The target is a BrnT family toxin from Microcystis.

Target sequence: MKYEWDQDKSDANLEKHGLSFEDAPLVFGGKCVTFEDSRFVYGEIRYITLGKLKGRVVLIVHTPRSNKTRIISMRKANNREQKIYQKRLEEN

Starting nanobody, numbered sequentially along its chain: QVQLVESGGGLVQAGGSLRLSCAASERTRNLMWMGWFRQAPGKEREFVAAILLVLGETDYADSVKGRFTISRDNNKNTISLQMNSLKPEDTAVYYCAASNGLFFNAGPEYWKHWGQGTQVTVSS

Predicted structure:
Amino acid sequence: MKYEWDQDKSDANLEKHGLSFEDAPLVFGGKCVTFEDSRFVYGEIRYITLGKLKGRVVLIVHTPRSNKTRIISMRKANNREQKIYQKRLEEN
Amino acid sequence: QVQLVESGGGLVQAGGSLRLSCAASERTRNLMWMGWFRQAPGKEREFVAAILLVLGETDYADSVKGRFTISRDNNKNTISLQMNSLKPEDTAVYYCAASNGLFFNAGPEYWKHWGQGTQVTVSS
């Protein structure tokens, strides 16, 4: 799988959240749960993936680009999101 | 093609109680939220209550907190709304709704599936 991102946004994400987009492939390589992002009207379809990075559940916003996945943001999952992740894995 | 069917509406005196039910079709596996909205004549559709199906957590509009309770029947793909201490301002058509989104949103435009509605009338 191929990934892309805006490096300035990855650097800012690392500064604010302690998470570099360079780690996104590790998250997608594990067990994931993905939802369509319906929080806003976007000019494009966006997705939200919950997955693990180094033992922690993280939330990744991404969108498809041709044969690549564009990473938009990454953060630690909150308590509700962690519970959703665990419950959805048990159902699958 | 989720189909939602409401029941339980009717006429009730102020201070009374009513219980609404909404049954969802077998195609509910990807649903994240189910809930209730209401619309009084001349007003916009407003959020009433919602339940996160996977965890059972609930959210309520401030105007109904403490009076209304949303619940889920795990065996029937059915949600209910218990409405206690009803007031004339609760008079509206009540709509069942469902959403596939990860996050709760009170805006009706974020909900993909809707029932046909059931009338609740609270007399003085």
């Amino acid at each position: 799988m191929k990934y892309e991102w805006d490096q300035d946004k990855s650097d800012a994400n690392l500064e604010k959240h302690g998470l570099s987009f360079e780690d996104a492939p590790l998250v997608f390589g594990g067990k994931c749960v993905t939802f369509e992002d319906s929080r806003f009207v976007y000019g494009e379809i966006r997705y939200i993936t919950l997955g693990k990075l180094k033992g922690r559940v993280v939330l990744i916003v991404h969108t498809p680009r041709s044969n690549k996945t564009r990473i938009i943001s990454m953060r630690k999952a909150n308590n509700r999101e962690q519970k959703i992740y665990q419950k959805r894995l048990e159902e699958n | 093609q989720v189909q939602l069917v409401e029941s339980g509406g009717g006429l009730v005196q102020a201070g009374g109680s009513l219980r609404l039910s909404c049954a969802a079709s077998e195609r509910t596996r990807n649903l994240m939220w189910m809930g209730w909205f209401r619309q009084a004549p001349g007003k916009e559709r407003e959020f009433v209550a919602a339940i996160l199906l996977v965890l059972g957590e609930t959210d309520y509009a401030d105007s109904v907190k403490g009076r209304f309770t949303i619940s889920r029947d795990n065996n029937k793909n059915t949600i209910s709304l218990q409405m206690n201490s009803l007031k004339p301002e609760d008079t509206a058509v009540y709509y069942c709704a469902a959403s596939n989104g990860l996050f709760f949103n009170a805006g009706p435009e974020y909900w993909k599936h809707w029932g046909q509605g059931t009338q609740v009338t609270v007399s003085s």

All structures and binding outcomes here are computer predictions, not laboratory measurements.

Q: The binder's Leu52 in CDR2 lies against target Arg80 and Ile84, and its Leu102 in CDR3 sits among target Phe35, Ile48 and Ile84. What does p.Leu52Ala/p.Leu102Arg do?

A: The mutant ranks far worse than the starting design, which remains the current lead. No reliable complex emerges. A charged arginine probably suits that hydrophobic patch poorly, though shortening residue 52 may also contribute.

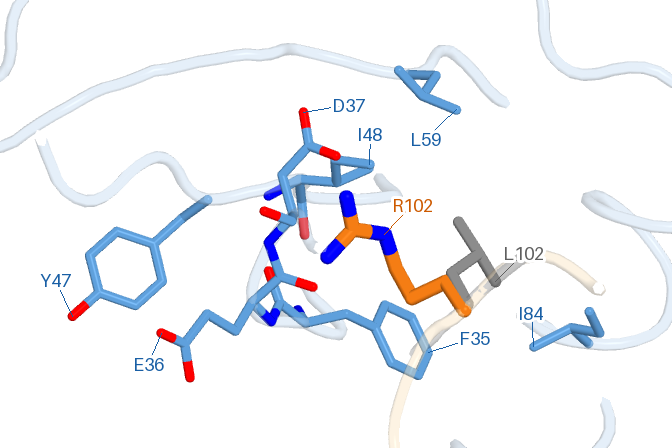
The p.Leu102Arg mutation is overlaid on the earlier pose near target Phe35, Ile48 and Ile84, with the old side chain gray, the new one orange and target residues blue. Only one of the repeated predictions is pictured each time, with dashes for its possible hydrogen bonds; some don't hold up in repeat predictions, and the text doesn't count them.

Q: Binder Leu55 in CDR2 rests on Lys83, Ile84 and Lys87 of a target helix, while Asn100 in CDR3 grazes target Phe35. How does p.Leu55Tyr/p.Asn100Tyr fare?

A: Predicted binding is greatly reduced, and the binder cannot be placed with confidence. One or both tyrosines may be too bulky for the original fit. The starting design stays.

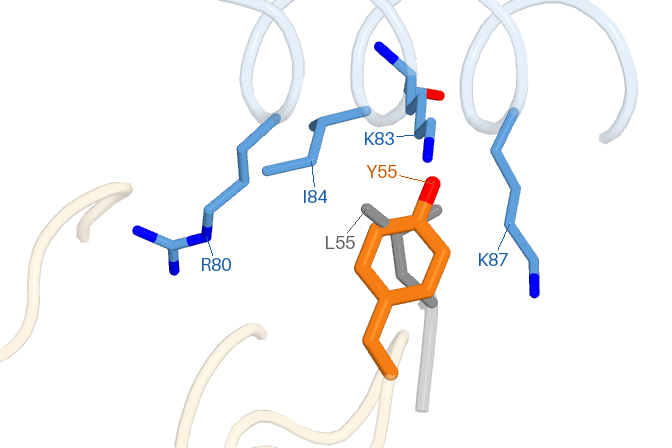
The p.Leu55Tyr mutation appears beside target Arg80, Lys83, Ile84 and Lys87.

Q: In CDR3, Gly101 brushes target Ser38, and Glu109 has no lasting target contact. What follows from p.Gly101Ala/p.Glu109Arg?

A: Predicted affinity increases, and both mutations enter the current lead. Ala101 still only brushes Ser38 and Arg109 finds no steady partner, so the contacts do not explain the gain. Alanine might help by making the loop less flexible.

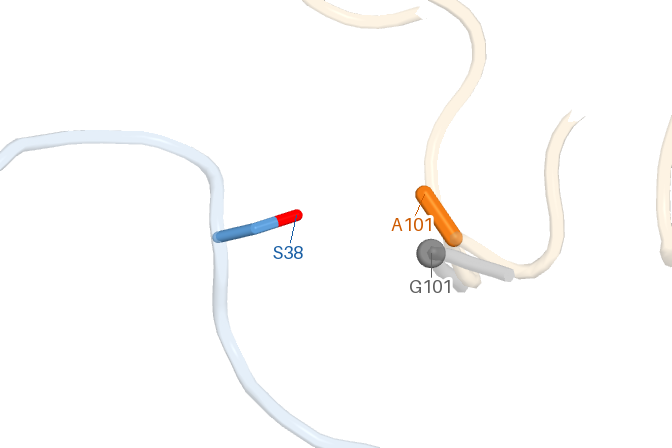
The p.Gly101Ala mutation is shown with target Ser38.

Q: Also in CDR3, Gly107 makes no consistent contact, whereas Tyr110 leans on Arg39 in a target loop. What is the effect of p.Gly107Ser/p.Tyr110Glu?

A: Predicted binding is essentially unchanged, and the current lead is kept. Ser107 gains no partner, and Glu110 just reaches target Ser38. The tyrosine's contact with Arg39 therefore seems dispensable.

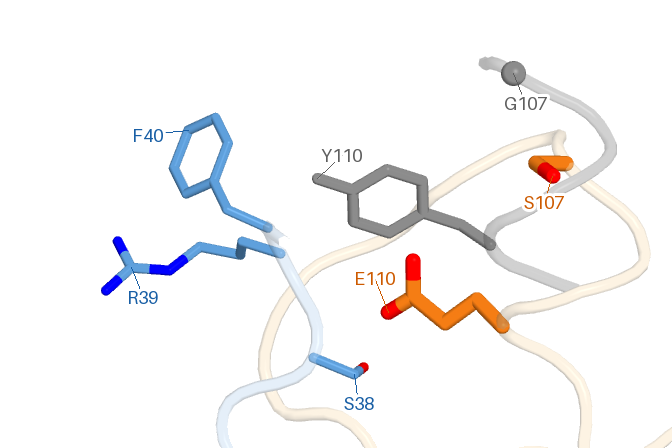
The p.Gly107Ser/p.Tyr110Glu pair is drawn with target Ser38, Arg39 and Phe40.

Q: In the current lead, Val54 of CDR2 meets target Lys87, Leu55 meets target Lys83 and Ile84, and Leu102 occupies the hydrophobic patch. How does p.Val54Ile/p.Leu55Tyr/p.Leu102Phe compare?

A: It ranks worse and is dropped. Ile54 adds target Ile84, and Tyr55 hydrogen-bonds to the backbone of target Arg80. Phe102 extends to target Leu50, Leu59 and Glu81 and forms a backbone hydrogen bond with Glu36. However, the binder shifts, and its Leu52 leaves the helix. The larger side chains may gain their contacts at the expense of the overall fit.

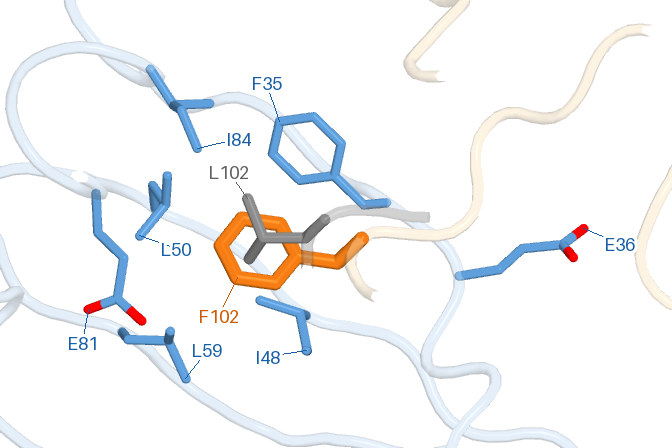
The p.Leu102Phe mutation sits among target Phe35, Glu36, Ile48, Leu50, Leu59, Glu81 and Ile84.

Q: Binder Leu52 contacts target Arg80 and Ile84, Leu102 sits in the hydrophobic patch, and its CDR3 neighbor Phe103 lies against target Arg39 and Ile48. What happens with p.Leu52Val/p.Leu102His/p.Phe103Tyr?

A: The set is predicted to destabilize the complex severely and is not kept. There is no dependable pose to inspect. Polar groups at 102 and 103 may be costly to bury against nonpolar side chains, but no single mutation can be blamed.

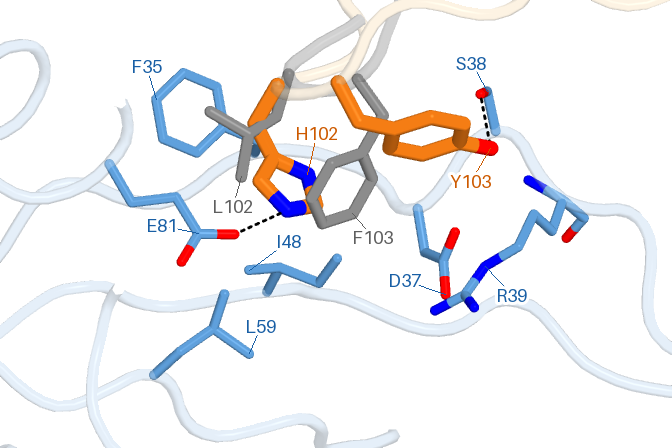
The p.Leu102His/p.Phe103Tyr pair appears with target Phe35, Arg39, Ile48 and their neighbors.

Q: Glu57 in CDR2 forms a salt bridge with target Arg80. Binder Leu55 covers target Lys83 and Ile84, and binder Phe103 covers target Arg39 and Ile48. Where does p.Leu55Gln/p.Glu57His/p.Phe103Met rank?

A: It ranks far worse, with no convincing bound arrangement, so the current lead stands. Giving up a nonpolar contact, a negative charge and an aromatic ring together probably removes too much support.

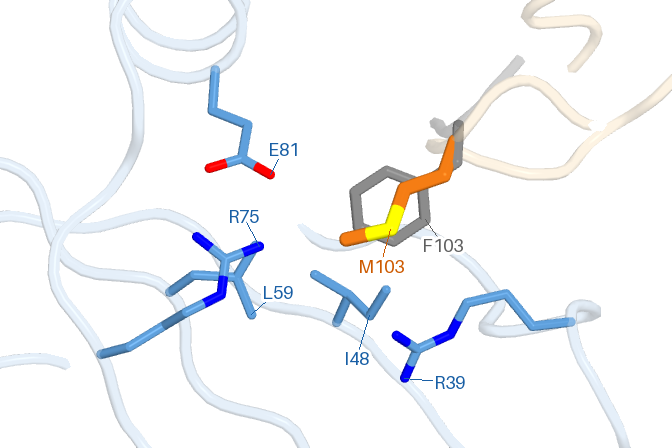
The p.Phe103Met mutation is shown near target Arg39, Ile48, Leu59, Arg75 and Glu81.

Q: Leu31 in CDR1 has no steady target partner, and binder Asn100 lightly touches target Phe35. What does p.Leu31Arg/p.Asn100Asp do?

A: Predicted affinity decreases, and neither mutation is retained. Arg31 finds no partner, while Asp100 skims target Phe35 and Glu36. Binder Met32 gains target Arg88 and binder Lys112 forms a salt bridge with Glu36, but Leu52 of CDR2 loses the helix. An acid close to target Glu36 may be unfavorable.

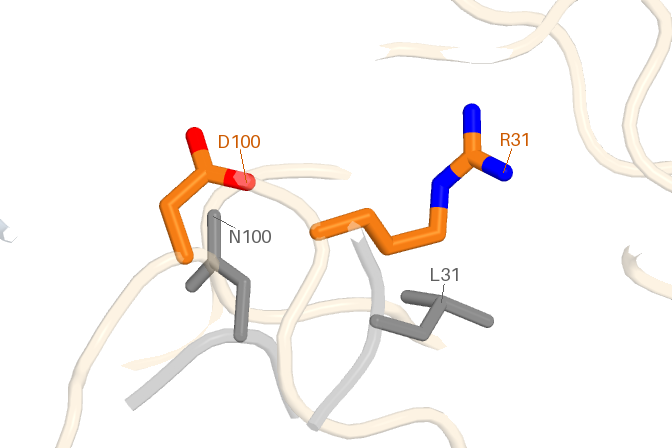
The p.Leu31Arg/p.Asn100Asp pair is shown, with no target residue near enough to draw.

Q: Binder Glu57 pairs with target Arg80, and the ring of binder Phe103 meets target Arg39 and Ile48. How does p.Glu57Ile/p.Phe103Leu fare?

A: Predicted binding is sharply reduced, leaving the current lead in place. Leu103 keeps the same partners, and Ile57 touches Arg80 but cannot pair with its charge. New contacts from binder Ala101, Tyr110 and Lys112 do not compensate. The missing salt bridge is a plausible cause, although leucine may also fill the ring's space less well.

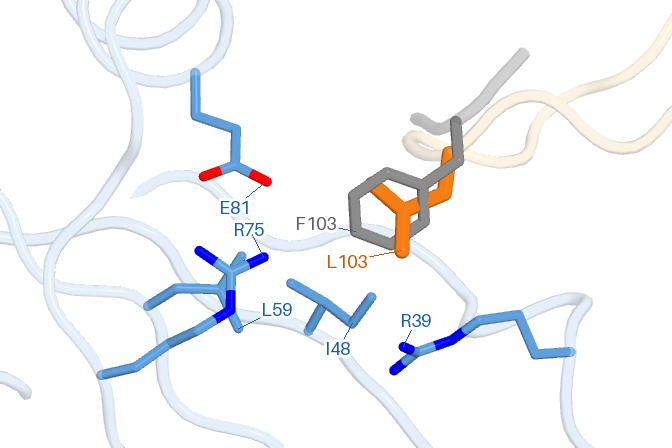
The p.Phe103Leu mutation is drawn with target Arg39, Ile48, Leu59, Arg75 and Glu81.

Q: In CDR1, Asn30 makes glancing contact with target Arg88, as Trp33 does with target Arg80. What comes of p.Asn30Met/p.Trp33Asp?

A: The mutant ranks far worse and is set aside, with no trustworthy pose. The faint original contacts do not account for this. Tryptophan may support the binder's own loops in a way that a small acid cannot.

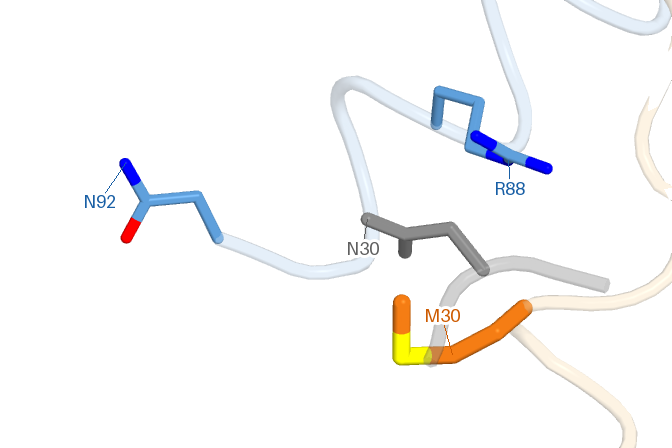
The p.Asn30Met mutation appears beside target Arg88 and Asn92.

Q: Binder Leu55 lies on target Lys83 and Ile84, and binder Phe103 on target Arg39 and Ile48. What is the result of p.Leu55Phe/p.Phe103Asn?

A: The pair is predicted to destabilize the complex and is not adopted. Phe55 keeps its helix partners and adds target Lys87. Asn103 makes a backbone hydrogen bond to target Ser38 but loses the ring's packing. Binder Arg109 and Tyr110 reach target Val41, while binder Leu52 disengages. Lost nonpolar contact at 103, crowding at 55, or both could be responsible.

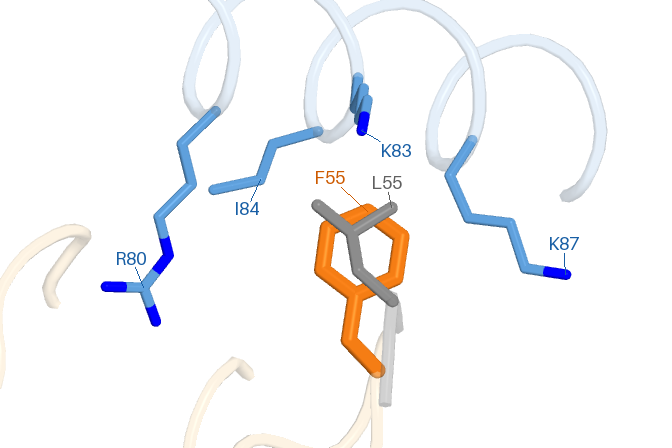
The p.Leu55Phe mutation is shown against target Arg80, Lys83, Ile84 and Lys87.

Q: Binder Asn30 only grazes target Arg88, while binder Leu55 presses on target Lys83 and Ile84. How does p.Asn30Ile/p.Leu55Asp compare?

A: Predicted affinity decreases steeply, so the current lead holds. Ile30 remains peripheral, and Asp55 scarcely reaches target Arg80 and Lys83, although binder Val54 picks up Ile84. Despite its positive charges, this helix seems to favor a nonpolar partner at 55, perhaps because isoleucine and the lysine stem offer a hydrocarbon surface.

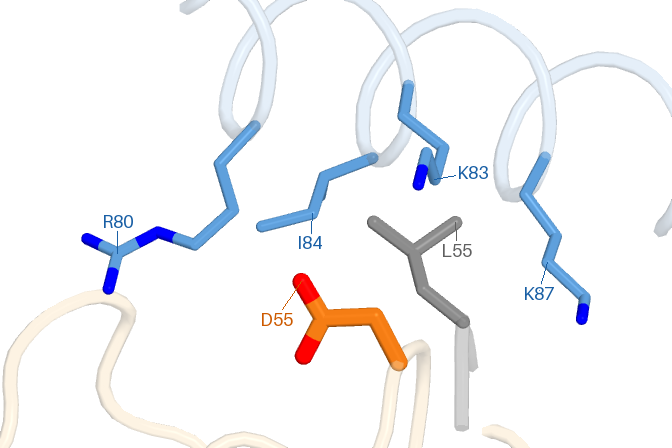
The p.Leu55Asp mutation is drawn with target Arg80, Lys83, Ile84 and Lys87.

Q: Asp59 in CDR2 lies just within reach of target Arg80, and binder Leu102 nestles among target Phe35, Ile48 and Ile84. What does p.Asp59Ile/p.Leu102Ile do?

A: It ranks worse and is discarded. Ile59 has no steady contact, while Ile102 keeps the patch and adds a backbone hydrogen bond with target Glu36. Binder Arg29 and Val54 gain helix contacts, but Leu52 loses its own. The cost may come from altered branching at 102 or from removing an acid near Arg80.

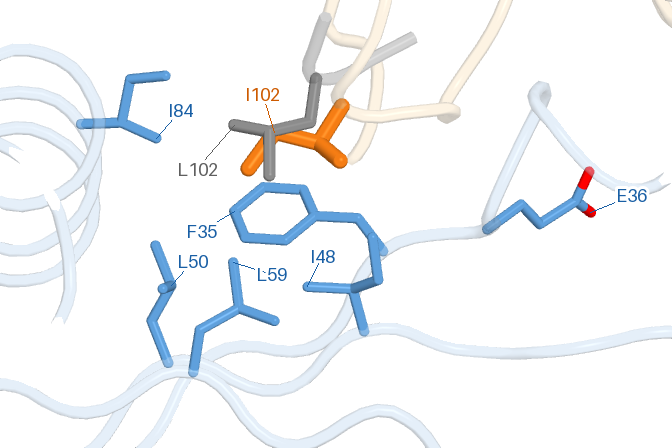
The p.Leu102Ile mutation sits among target Phe35, Glu36, Ile48, Leu50, Leu59 and Ile84.

Q: Binder Trp33 skims target Arg80, and binder Phe103 rests on target Arg39 and Ile48. What follows from p.Trp33Gln/p.Phe103Ser?

A: Predicted binding is much reduced, and the current lead remains. Gln33 has no lasting contact, and Ser103 only brushes target Ser38 and Arg39. The binder shifts, so that its Asn100 and Lys112 engage target Glu36 while its Met32 and Leu52 lose target Ile84. One or both aromatic residues probably help to hold the original orientation.

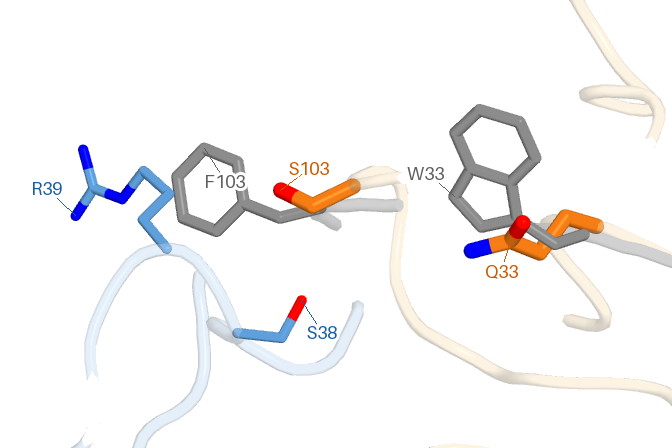
The p.Trp33Gln/p.Phe103Ser pair appears with target Ser38 and Arg39, with the old binder overlaid on the new pose.

Q: Binder Leu31 lacks a steady partner, Val54 contacts target Lys87, and Glu57 pairs with target Arg80. Where does p.Leu31Glu/p.Val54Asp/p.Glu57Gln rank?

A: It ranks far worse, gives no credible complex and is dropped. Glutamine cannot preserve the salt bridge, and aspartate removes nonpolar surface facing the helix. Either could outweigh any attraction between the new acids and the basic helix.

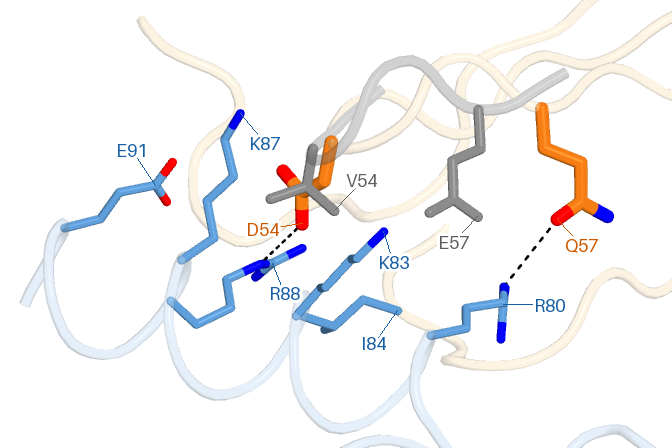
The p.Val54Asp/p.Glu57Gln pair is shown along target Arg80, Lys83, Ile84, Lys87, Arg88 and Glu91.

Q: Binder Leu52 lies against target Arg80 and Ile84, and binder Glu57 forms its salt bridge with that same arginine. What happens with p.Leu52Asn/p.Glu57Asp?

A: The pair is predicted to stabilize the complex and joins the current lead. Asn52 only grazes Arg80, while Asp57 preserves the salt bridge. Binder Val54 gains target Ile84, Leu55 gains target Arg80, and Asn100 forms a backbone hydrogen bond with target Glu36. The shorter acid, the smaller residue at 52, or both may let the loops settle closer. Leucine at 52 is evidently not essential, so its lost contacts alone are a doubtful explanation for earlier setbacks.

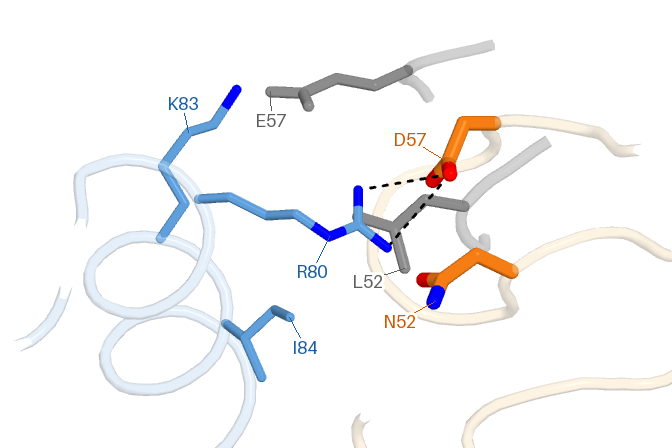
The p.Leu52Asn/p.Glu57Asp pair is drawn with target Arg80, Lys83 and Ile84.

Q: In CDR1, Arg29 now makes a backbone hydrogen bond to target Arg88, which Asn30 lightly touches. Binder Val54 meets target Ile84 and Lys87. How does p.Arg29Ser/p.Asn30Arg/p.Val54Ile fare?

A: It ranks about level with the current lead, which is retained. Ser29 merely brushes target Arg88 and Glu91, Arg30 takes over the backbone hydrogen bond, and Ile54 adds contact with Arg88. These changes seem to rearrange the edge of the interface with little net effect.

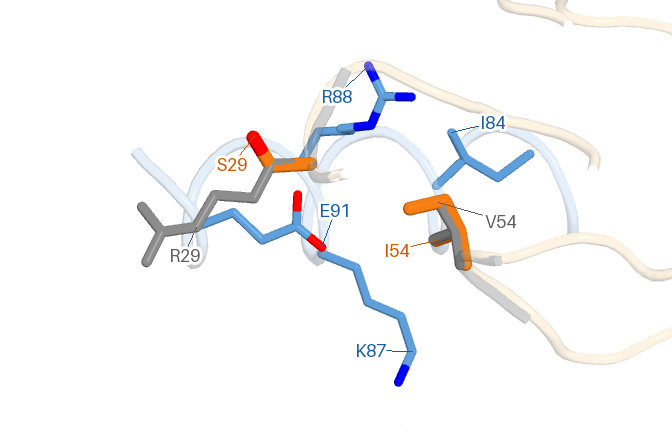
The p.Arg29Ser/p.Val54Ile pair appears near target Ile84, Lys87, Arg88 and Glu91.

Q: Binder Asn30 grazes target Arg88, Met32 in CDR1 spans target Phe35, Ile84 and Arg88, and binder Asn100 shares a backbone hydrogen bond with target Glu36. What does p.Asn30Arg/p.Met32Ala/p.Asn100Leu do?

A: Predicted binding is improved, and the mutant becomes the current lead. Arg30 remains peripheral, Ala32 retains only Phe35, and binder Arg109 loses target Val41. Leu100 keeps the backbone bond and also lies against Glu36. That added packing, or relief of crowding at 32, may explain the gain, but neither mutation is tested alone.

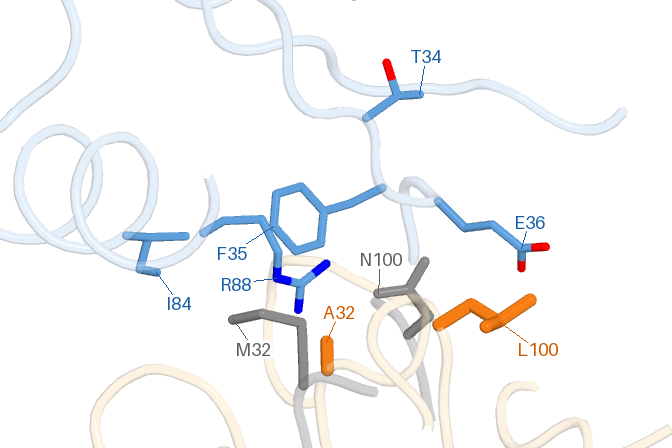
The p.Met32Ala/p.Asn100Leu pair is shown with target Thr34, Phe35, Glu36, Ile84 and Arg88.

The best design overall carries p.Asn30Arg/p.Met32Ala/p.Leu52Asn/p.Glu57Asp/p.Asn100Leu/p.Gly101Ala/p.Glu109Arg. It ranks far better than the start, and its interface is predicted with confidence.

Final sequence: QVQLVESGGGLVQAGGSLRLSCAASERTRRLAWMGWFRQAPGKEREFVAAINLVLGDTDYADSVKGRFTISRDNNKNTISLQMNSLKPEDTAVYYCAASLALFFNAGPRYWKHWGQGTQVTVSS

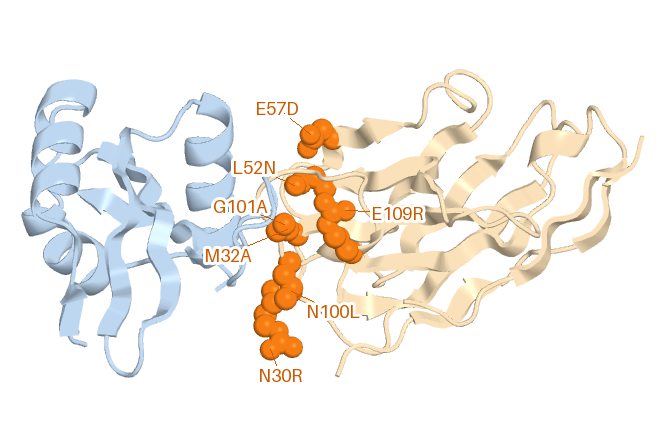
The whole final complex shows the target in pale blue and the binder in pale orange, with side chains that differ from the start as orange spheres.

Against this target, the predictions favor a nonpolar CDR3 core, with Leu102 on target Phe35, Ile48 and Ile84, and Phe103 on target Arg39 and Ile48. Every mutant altering either ranks worse, even with conservative replacements, though each also carries other mutations. Around this core, binder Leu100 and Leu102 hydrogen-bond to the backbone of target Glu36, binder Lys112 pairs with its charge, and binder Phe103 and Asn105 hydrogen-bond to target Ser38.

Along the target helix, the predictions favor valine or isoleucine at binder position 54, leucine at 55, and an acid at 57 to pair with target Arg80, best as aspartate alongside Asn52. CDR1 reaches target Arg88 through backbone hydrogen bonds, and binder positions 29, 30, 32, 107 and 110 tolerate some change.

The predictions argue against charged or polar replacements at binder positions 54, 55, 102 and 103, aromatic rings at 55 or 102, and loss of the negative charge at 57. They also favor keeping binder Trp33, despite how little of the target it touches.